User: The target is an AsnC/Lrp ligand binding domain-containing transcription regulator from a Candidatus Lokiarchaeota archaeon. Where does this nanobody sit on it?

Target: MTVKALIFCKIFHSSTKRVVEQFNQISEIRKVFSLTGDYDILCEVQVENTEMLYKVFSEKIDPIEGIAKTNTHVIMKSWEK

Starting nanobody: QLQLVESGGGLVQAGGSLRLSCTASGFATKEGWFRQGPGKEREFVASITLRDGSTYYADSVKGRFTISRDNAKNTLYLQMNSLKSEDTAVYYCATLAIIPLSPYSFISEYYWGKGTRVTVSS

Computed backbone of the complex, before any changes:
């Protein structure tokens, strides 16, 4: 049983390449998207539980230099075709 | 009500040194310094990760500036050496805080101090 979450990231000027390279080294990050609009990058994260979500975020993601702001949401349900 | 307050700014001649300080929170993931020069956007200067003490510097200040933290005093420092006129800016202390919005969502963003002015004369 796992938890999935979406992390929307706003990136400081000229930092996107470096930040994405660091995201690619984090096994809990399963997908990385470049976005249009108010956020620059979206990460899909998969972890054991919400406690682990916070731990991975605070220890591995939030410390990455170049990230100006993040907004994290747990995925409650998904519909796929 | 915790507020970030910078000190140590002032007028200094090129080649000189200045030390900035800021009373900071121990609850942040990362603490740092940003600066804003005349007509420019706010830019990153240096940061320190509270978990392990790792530091990171903008290329423009590497080798000249040193960030450090006194954990007993909860105080963040920026030692600025070999100052150049290009370093003239308002320097902001910053803390990266995680803000819970609900049991299933949270935001991480910077909280800023009011700034301290550094002017480097030639």
């Amino acid at each position: 049983m796992t938890v999935k979450a979406l992390i929307f990231c706003k990136i400081f000027h000229s930092s996107t390449k470096r930040v994405v390279e660091q995201f690619n080294q984090i096994s809990e990050i399963r997908k990385v998207f470049s976005l249009t609009g108010d956020y620059d990058i979206l990460c899909e994260v998969q972890v054991e539980n919400t406690e682990m979500l916070y731990k991975v975020f605070s220890e591995k993601i939030d410390p990455i230099e170049g990230i100006a702001k993040t907004n994290t949401h747990v995925i409650m349900k998904s519909w796929e075709k | 009500q915790l507020q970030l307050v910078e000190s140590g700014g002032g007028l200094v001649q090129a080649g000189g040194s200045l030390r900035l300080s800021c009373t900071a929170s121990g609850f942040a993931t990362k603490e740092g310094w940003f600066r804003q020069g005349p007509g420019k956007e706010r830019e990153f200067v240096a940061s320190i990760t509270l978990r392990d003490g790792s530091t990171y510097y903008a290329d423009s200040v590497k080798g000249r500036f040193t960030i450090s933290r006194d954990n007993a005093k909860n105080t963040l420092y920026l030692q600025m050496n070999s100052l150049k006129s290009e370093d003239t800016a308002v320097y902001y202390c910053a803390t990266l805080a995680i803000i819970p919005l609900s049991p299933y969502s949270f935001i991480s963003e910077y909280y800023w101090g009011k700034g301290t002015r550094v002017t480097v004369s030639s």

Advisor: The site spans the target's strand from A68 to V74, helical residues including Y54, F57 and D62, and loop residues including F12, P63 and E65. Numbering is sequential along each chain, with no antibody scheme. All structures and binding effects here are computed, and none has been tested experimentally.

User: What does T49->V + Y110->F do to the nanobody?

Advisor: Binder T49 grazes target P63, and binder Y110 rests on target F12. The candidate is level by the score with the parent, meaning the best design so far, so neither replacement is kept. Valine sits more firmly on P63, while phenylalanine keeps F12 and adds target A68. The tyrosine hydroxyl seems dispensable here.

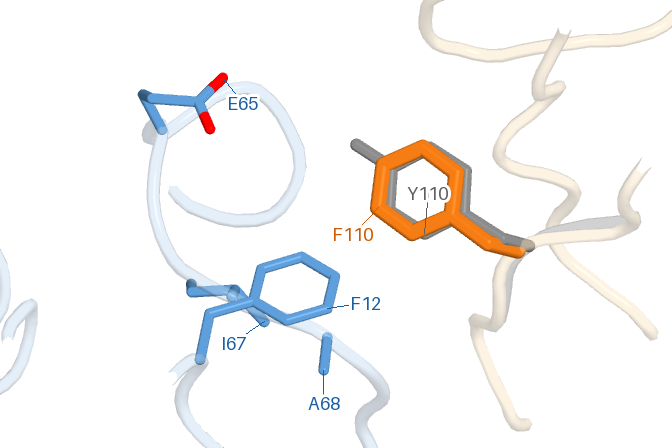
Y110->F, with the old side chain gray, the new one orange, and target F12, E65, I67 and A68 blue. Each close-up shows one of several predicted models, with close polar atoms joined by dashes; the text follows the consensus of the predictions, so the two can differ.

User: How about S47->N + S105->Q?

Advisor: Binder S47 hydrogen-bonds to target E65, and binder S105 lies against target H73. The score is essentially unchanged, and the parent stays. Asparagine preserves the E65 bond, and glutamine bonds to target N71 and H73. Binder E109 loses its salt bridge to target K69, so gains and losses may cancel.

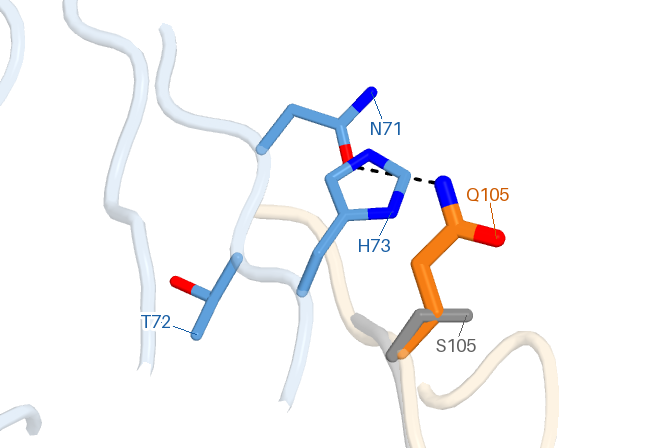
S105->Q beside target N71, T72 and H73.

User: And S47->Y on its own?

Advisor: This replaces the same serine that bonds to target E65, and the candidate is inferior by the score. Tyrosine lies against E65 and bonds to the backbone of target P63 instead. Binder K30 loses its links to both, though it gains one to target D62. A bulky ring probably disturbs a polar network that accommodates serine or asparagine.

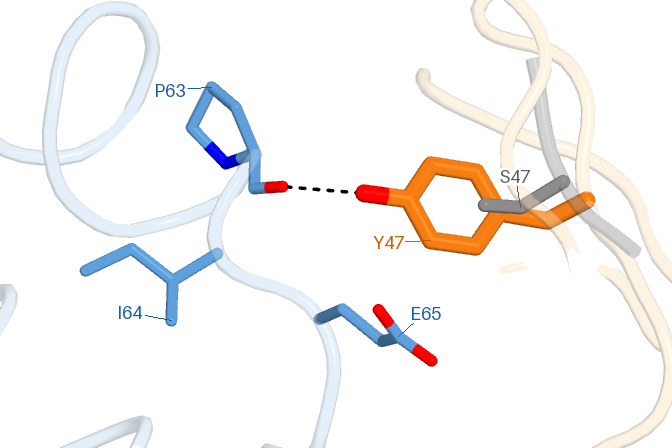
S47->Y near target P63, I64 and E65.

User: What happens with Y56->R + I107->Y?

Advisor: Binder Y56 leans on target E65, and binder I107 on target N71. By the score, this pair is inferior to the parent. Both new side chains keep those partners, but arginine forms no salt bridge with E65 despite its opposite charge. Contacts shift elsewhere without clearly explaining the decline, and neither replacement can be singled out.

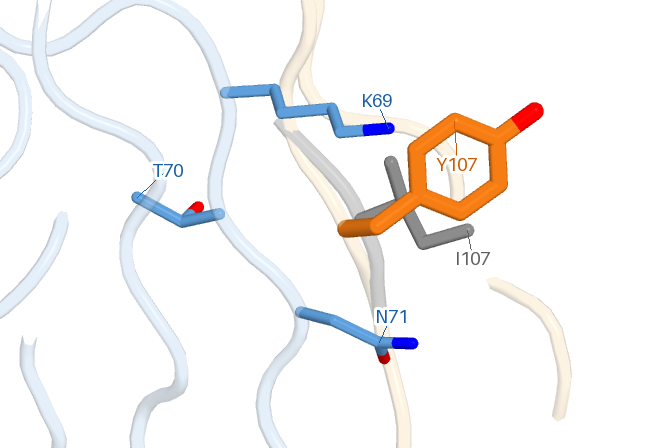
I107->Y alongside target K69, T70 and N71.

User: What about F106->T + I107->H?

Advisor: Binder F106 nestles against target F57 and T72 and pairs its backbone with T72, while binder I107 touches target N71. This candidate is far inferior by the score. It has no reliable predicted placement, so its contacts are unknown. Losing the ring against F57 is a plausible cause, although the histidine could also contribute.

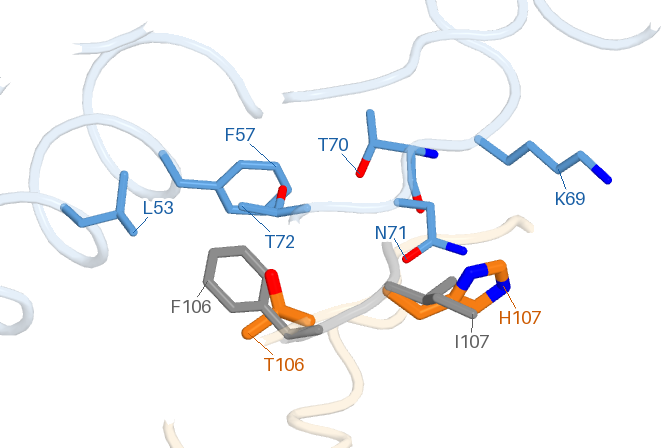
F106->T + I107->H among target L53, F57, N71 and T72.

User: How does Y110->K fare?

Advisor: The parent is still the starting nanobody, whose Y110 rests on target F12. With lysine there, the design is far inferior by the score, and its position on the target is uncertain. Since phenylalanine is tolerated in the earlier pair, the likely need is an aromatic face against F12, which a flexible, charged chain cannot supply.

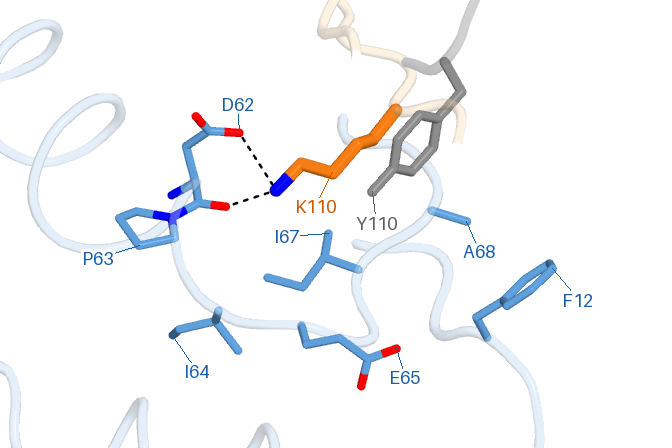
Y110->K with target F12, D62, E65 and A68.

User: What does S105->H give?

Advisor: Binder S105 lies against target H73. The candidate is superior by the score and becomes the parent. Histidine keeps that contact and hydrogen-bonds to target N71, while binder Y104 gains contact with target T50. Glutamine also reaches N71 without improving its pair, so the bond alone may not be the reason; a flat ring may fit better against H73. The salt bridge from binder E109 to target K69 disappears, suggesting it is expendable.

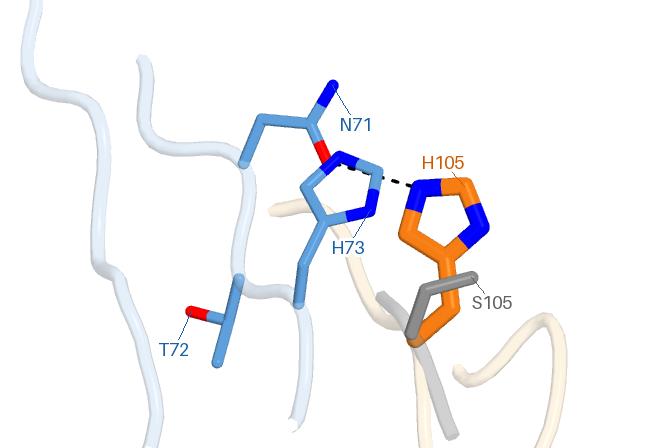
S105->H next to target N71, T72 and H73.

User: With H105 in place, what about P103->S?

Advisor: Binder P103 has no lasting contact with the target. The score barely distinguishes candidate from parent, so proline stays. Serine only brushes target T50, which suggests that this position contributes little to the interface with either side chain.

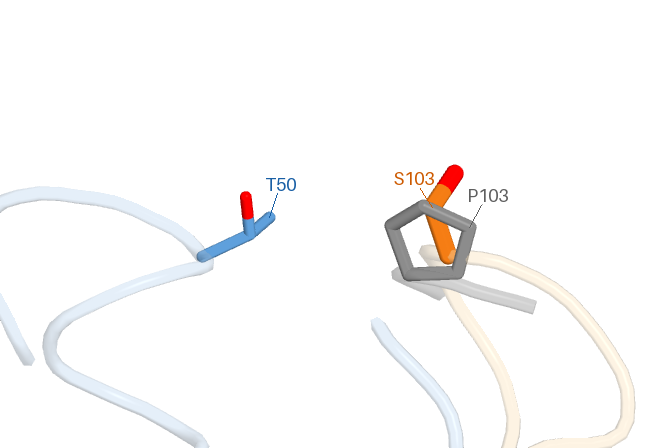
P103->S near target T50.

User: And L96->R?

Advisor: Binder L96 sits against target D62. Arginine is superior by the score and is carried forward with H105. It makes a salt bridge with D62 and hydrogen-bonds to the backbone of target I67 and A68. Its charged tip probably suits this cluster of oxygen atoms better than a hydrocarbon does, outweighing a lost bond between binder S108 and target T70.

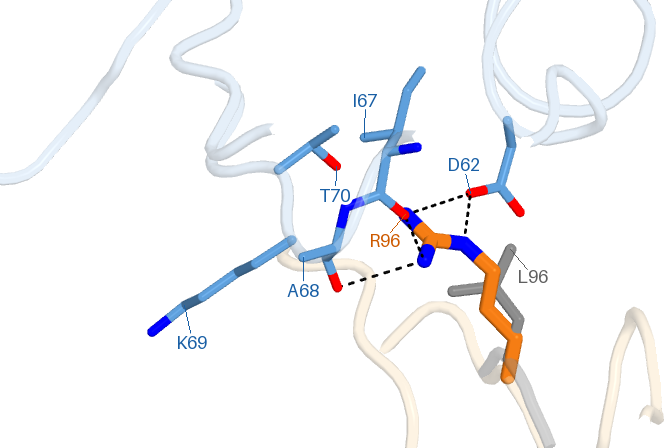
L96->R among target D62, I67, A68, K69 and T70.

User: What is the effect of S108->A?

Advisor: Binder S108 touches target F57, hydrogen-bonds to target D62 and pairs backbones with target T70. The result is about even by the score, and serine is retained. Alanine preserves the F57 contact and backbone pairing but gives up the D62 bond, so the hydroxyl appears to add little.

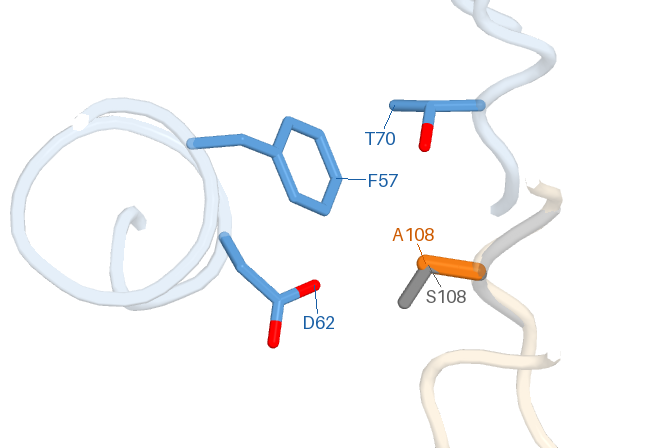
S108->A beside target F57, D62 and T70.

User: What if the binder takes R96->S?

Advisor: Binder R96 links target D62 with the backbone of target I67 and A68. Serine is inferior by the score, so arginine stays. The short side chain scarcely reaches D62 and makes none of those bonds, and binder W112 loses contact with target F12. This supports the inference that the position benefits from both reach and positive charge.

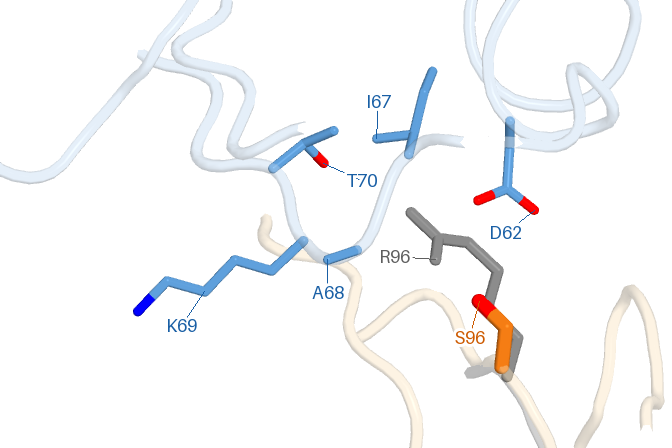
R96->S with target D62, I67, A68, K69 and T70.

User: How does S108->H + E109->Y compare?

Advisor: Binder S108 sits among target F57, D62 and T70, while binder E109 touches target K69. By the score, the candidate is far inferior, and no dependable arrangement of the complex emerges. Histidine may crowd a spot where serine and alanine both fit, disrupting backbone pairing, but its effect cannot be separated from the tyrosine's.

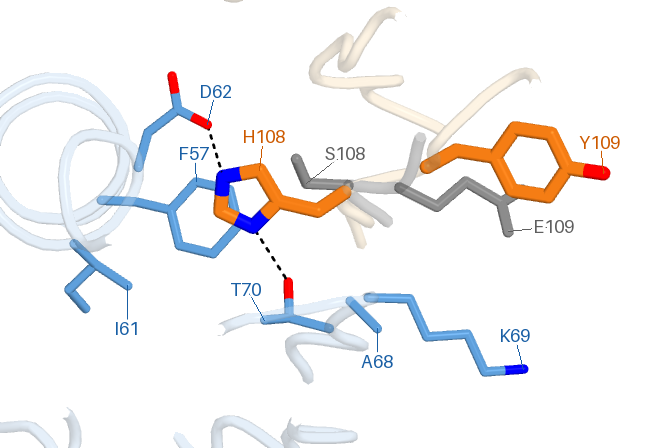
S108->H + E109->Y near target F57, D62, K69 and T70.

User: What about F106->H?

Advisor: In this parent, binder F106 touches target L53, F57 and T72. The two designs are comparable by the score, and phenylalanine stays. Histidine loses L53 but keeps the other contacts and the backbone bond to T72. A more polar ring therefore seems adequate, consistent with ring shape mattering in the earlier threonine pair.

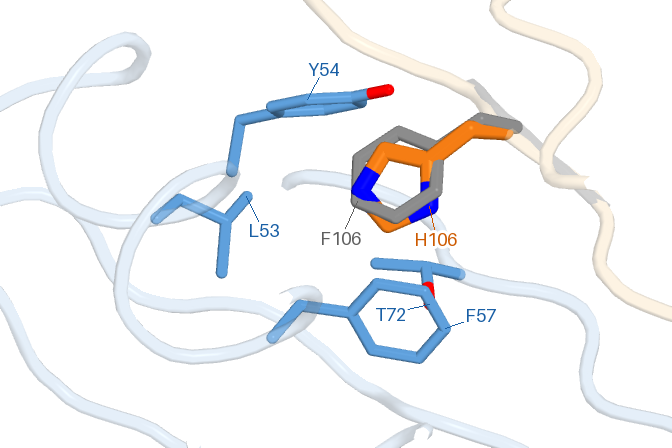
F106->H among target L53, Y54, F57 and T72.

User: And K30->Y + R96->H?

Advisor: Binder K30 bonds to the backbone of target P63 and forms a salt bridge with target E65; binder R96 engages target D62, I67 and A68. This combination is far inferior by the score. Tyrosine merely rests on P63, and histidine hydrogen-bonds to D62 without reaching I67 or A68. Both salt bridges vanish, and binder S47 and Y56 lose E65. Removing two positive charges from this acidic patch is the likely cause, though each one's share is unknown.

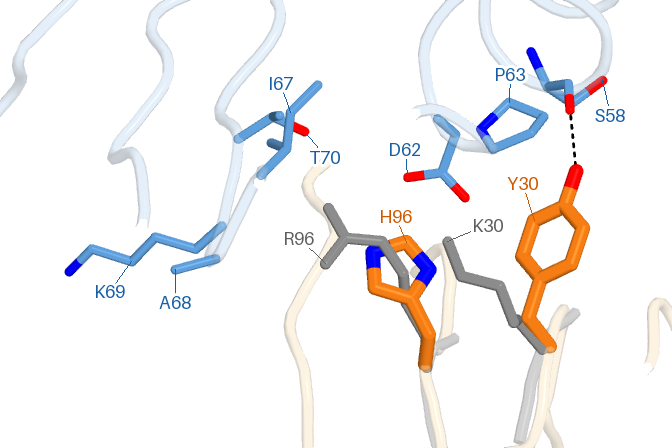
K30->Y + R96->H beside target D62, P63, I67 and A68.

User: What does Y104->L change?

Advisor: Binder Y104 touches target T50 and V74 and pairs its backbone with V74. The score holds roughly steady, leaving the parent in place. Leucine reproduces all these contacts, so a nonaromatic hydrophobic side chain apparently serves about as well.

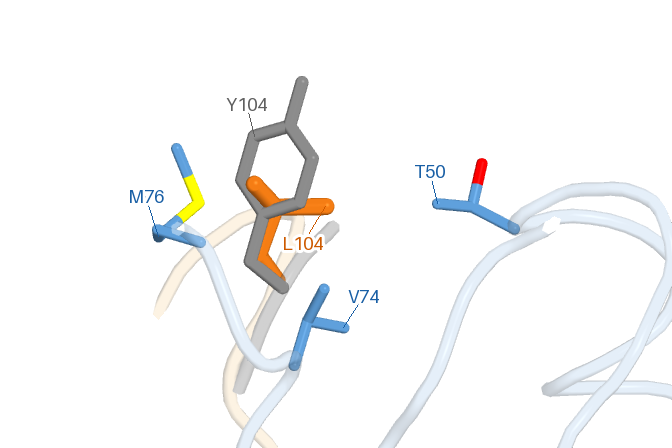
Y104->L near target T50, V74 and M76.

User: How does T29->Y + I107->R do?

Advisor: Binder T29 hydrogen-bonds to target D62, and binder I107 lies against target N71. The candidate is superior by the score and becomes the parent. Tyrosine bonds to both the side chain and backbone of D62, while arginine keeps the N71 contact. Binder F106 also reaches target Y54, and binder S108 gains bonds to target T70. The binding loop may be better seated, but neither replacement can take sole credit.

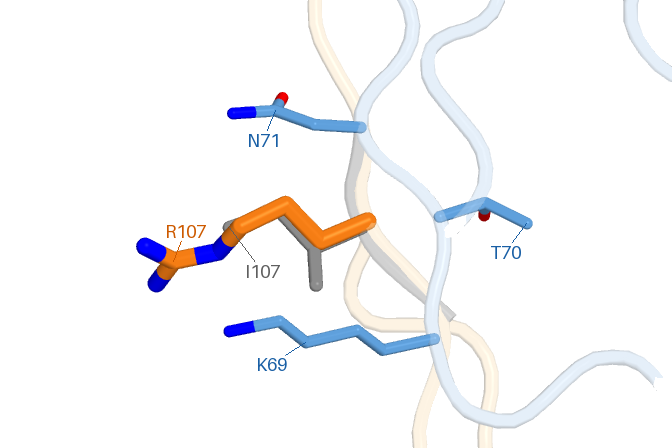
I107->R alongside target K69, T70 and N71.

User: Which design is best overall?

Advisor: It is the one carrying T29->Y + L96->R + S105->H + I107->R. It is far superior to the starting nanobody by the score, and its interface is predicted with confidence.

Final nanobody: QLQLVESGGGLVQAGGSLRLSCTASGFAYKEGWFRQGPGKEREFVASITLRDGSTYYADSVKGRFTISRDNAKNTLYLQMNSLKSEDTAVYYCATRAIIPLSPYHFRSEYYWGKGTRVTVSS

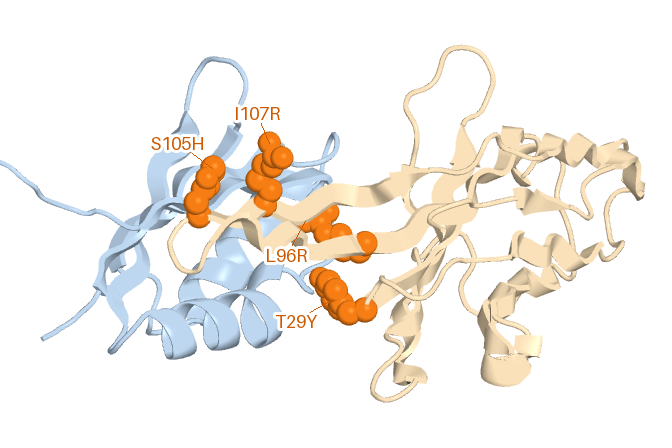
The whole final complex, with the target pale blue, the binder pale orange and side chains that differ from the start as orange spheres.

User: What does this target want from a binder?

Advisor: The predictions favor backbone pairing from binder positions 104, 106 and 108 to target V74, T72 and T70. Along that binder stretch, they favor tyrosine or leucine at 104, histidine at 105, a ring at 106 against target F57, and a small side chain at 108. Binder position 110 suits an aromatic ring against target F12.

Around the acidic target residues D62 and E65, they favor positive charge and hydrogen-bond donors on the binder: arginine at 96, probably lysine at 30, and a compact polar residue at 47. Binder Y29 and R107 are supported only as a pair.

The predictions argue against tyrosine at binder position 47, serine at 96 and lysine at 110. Less certainly, because the evidence comes from paired replacements, they also discourage removing the ring at 106, adding bulk at 108, or giving up the positive charges at 30 and 96 together.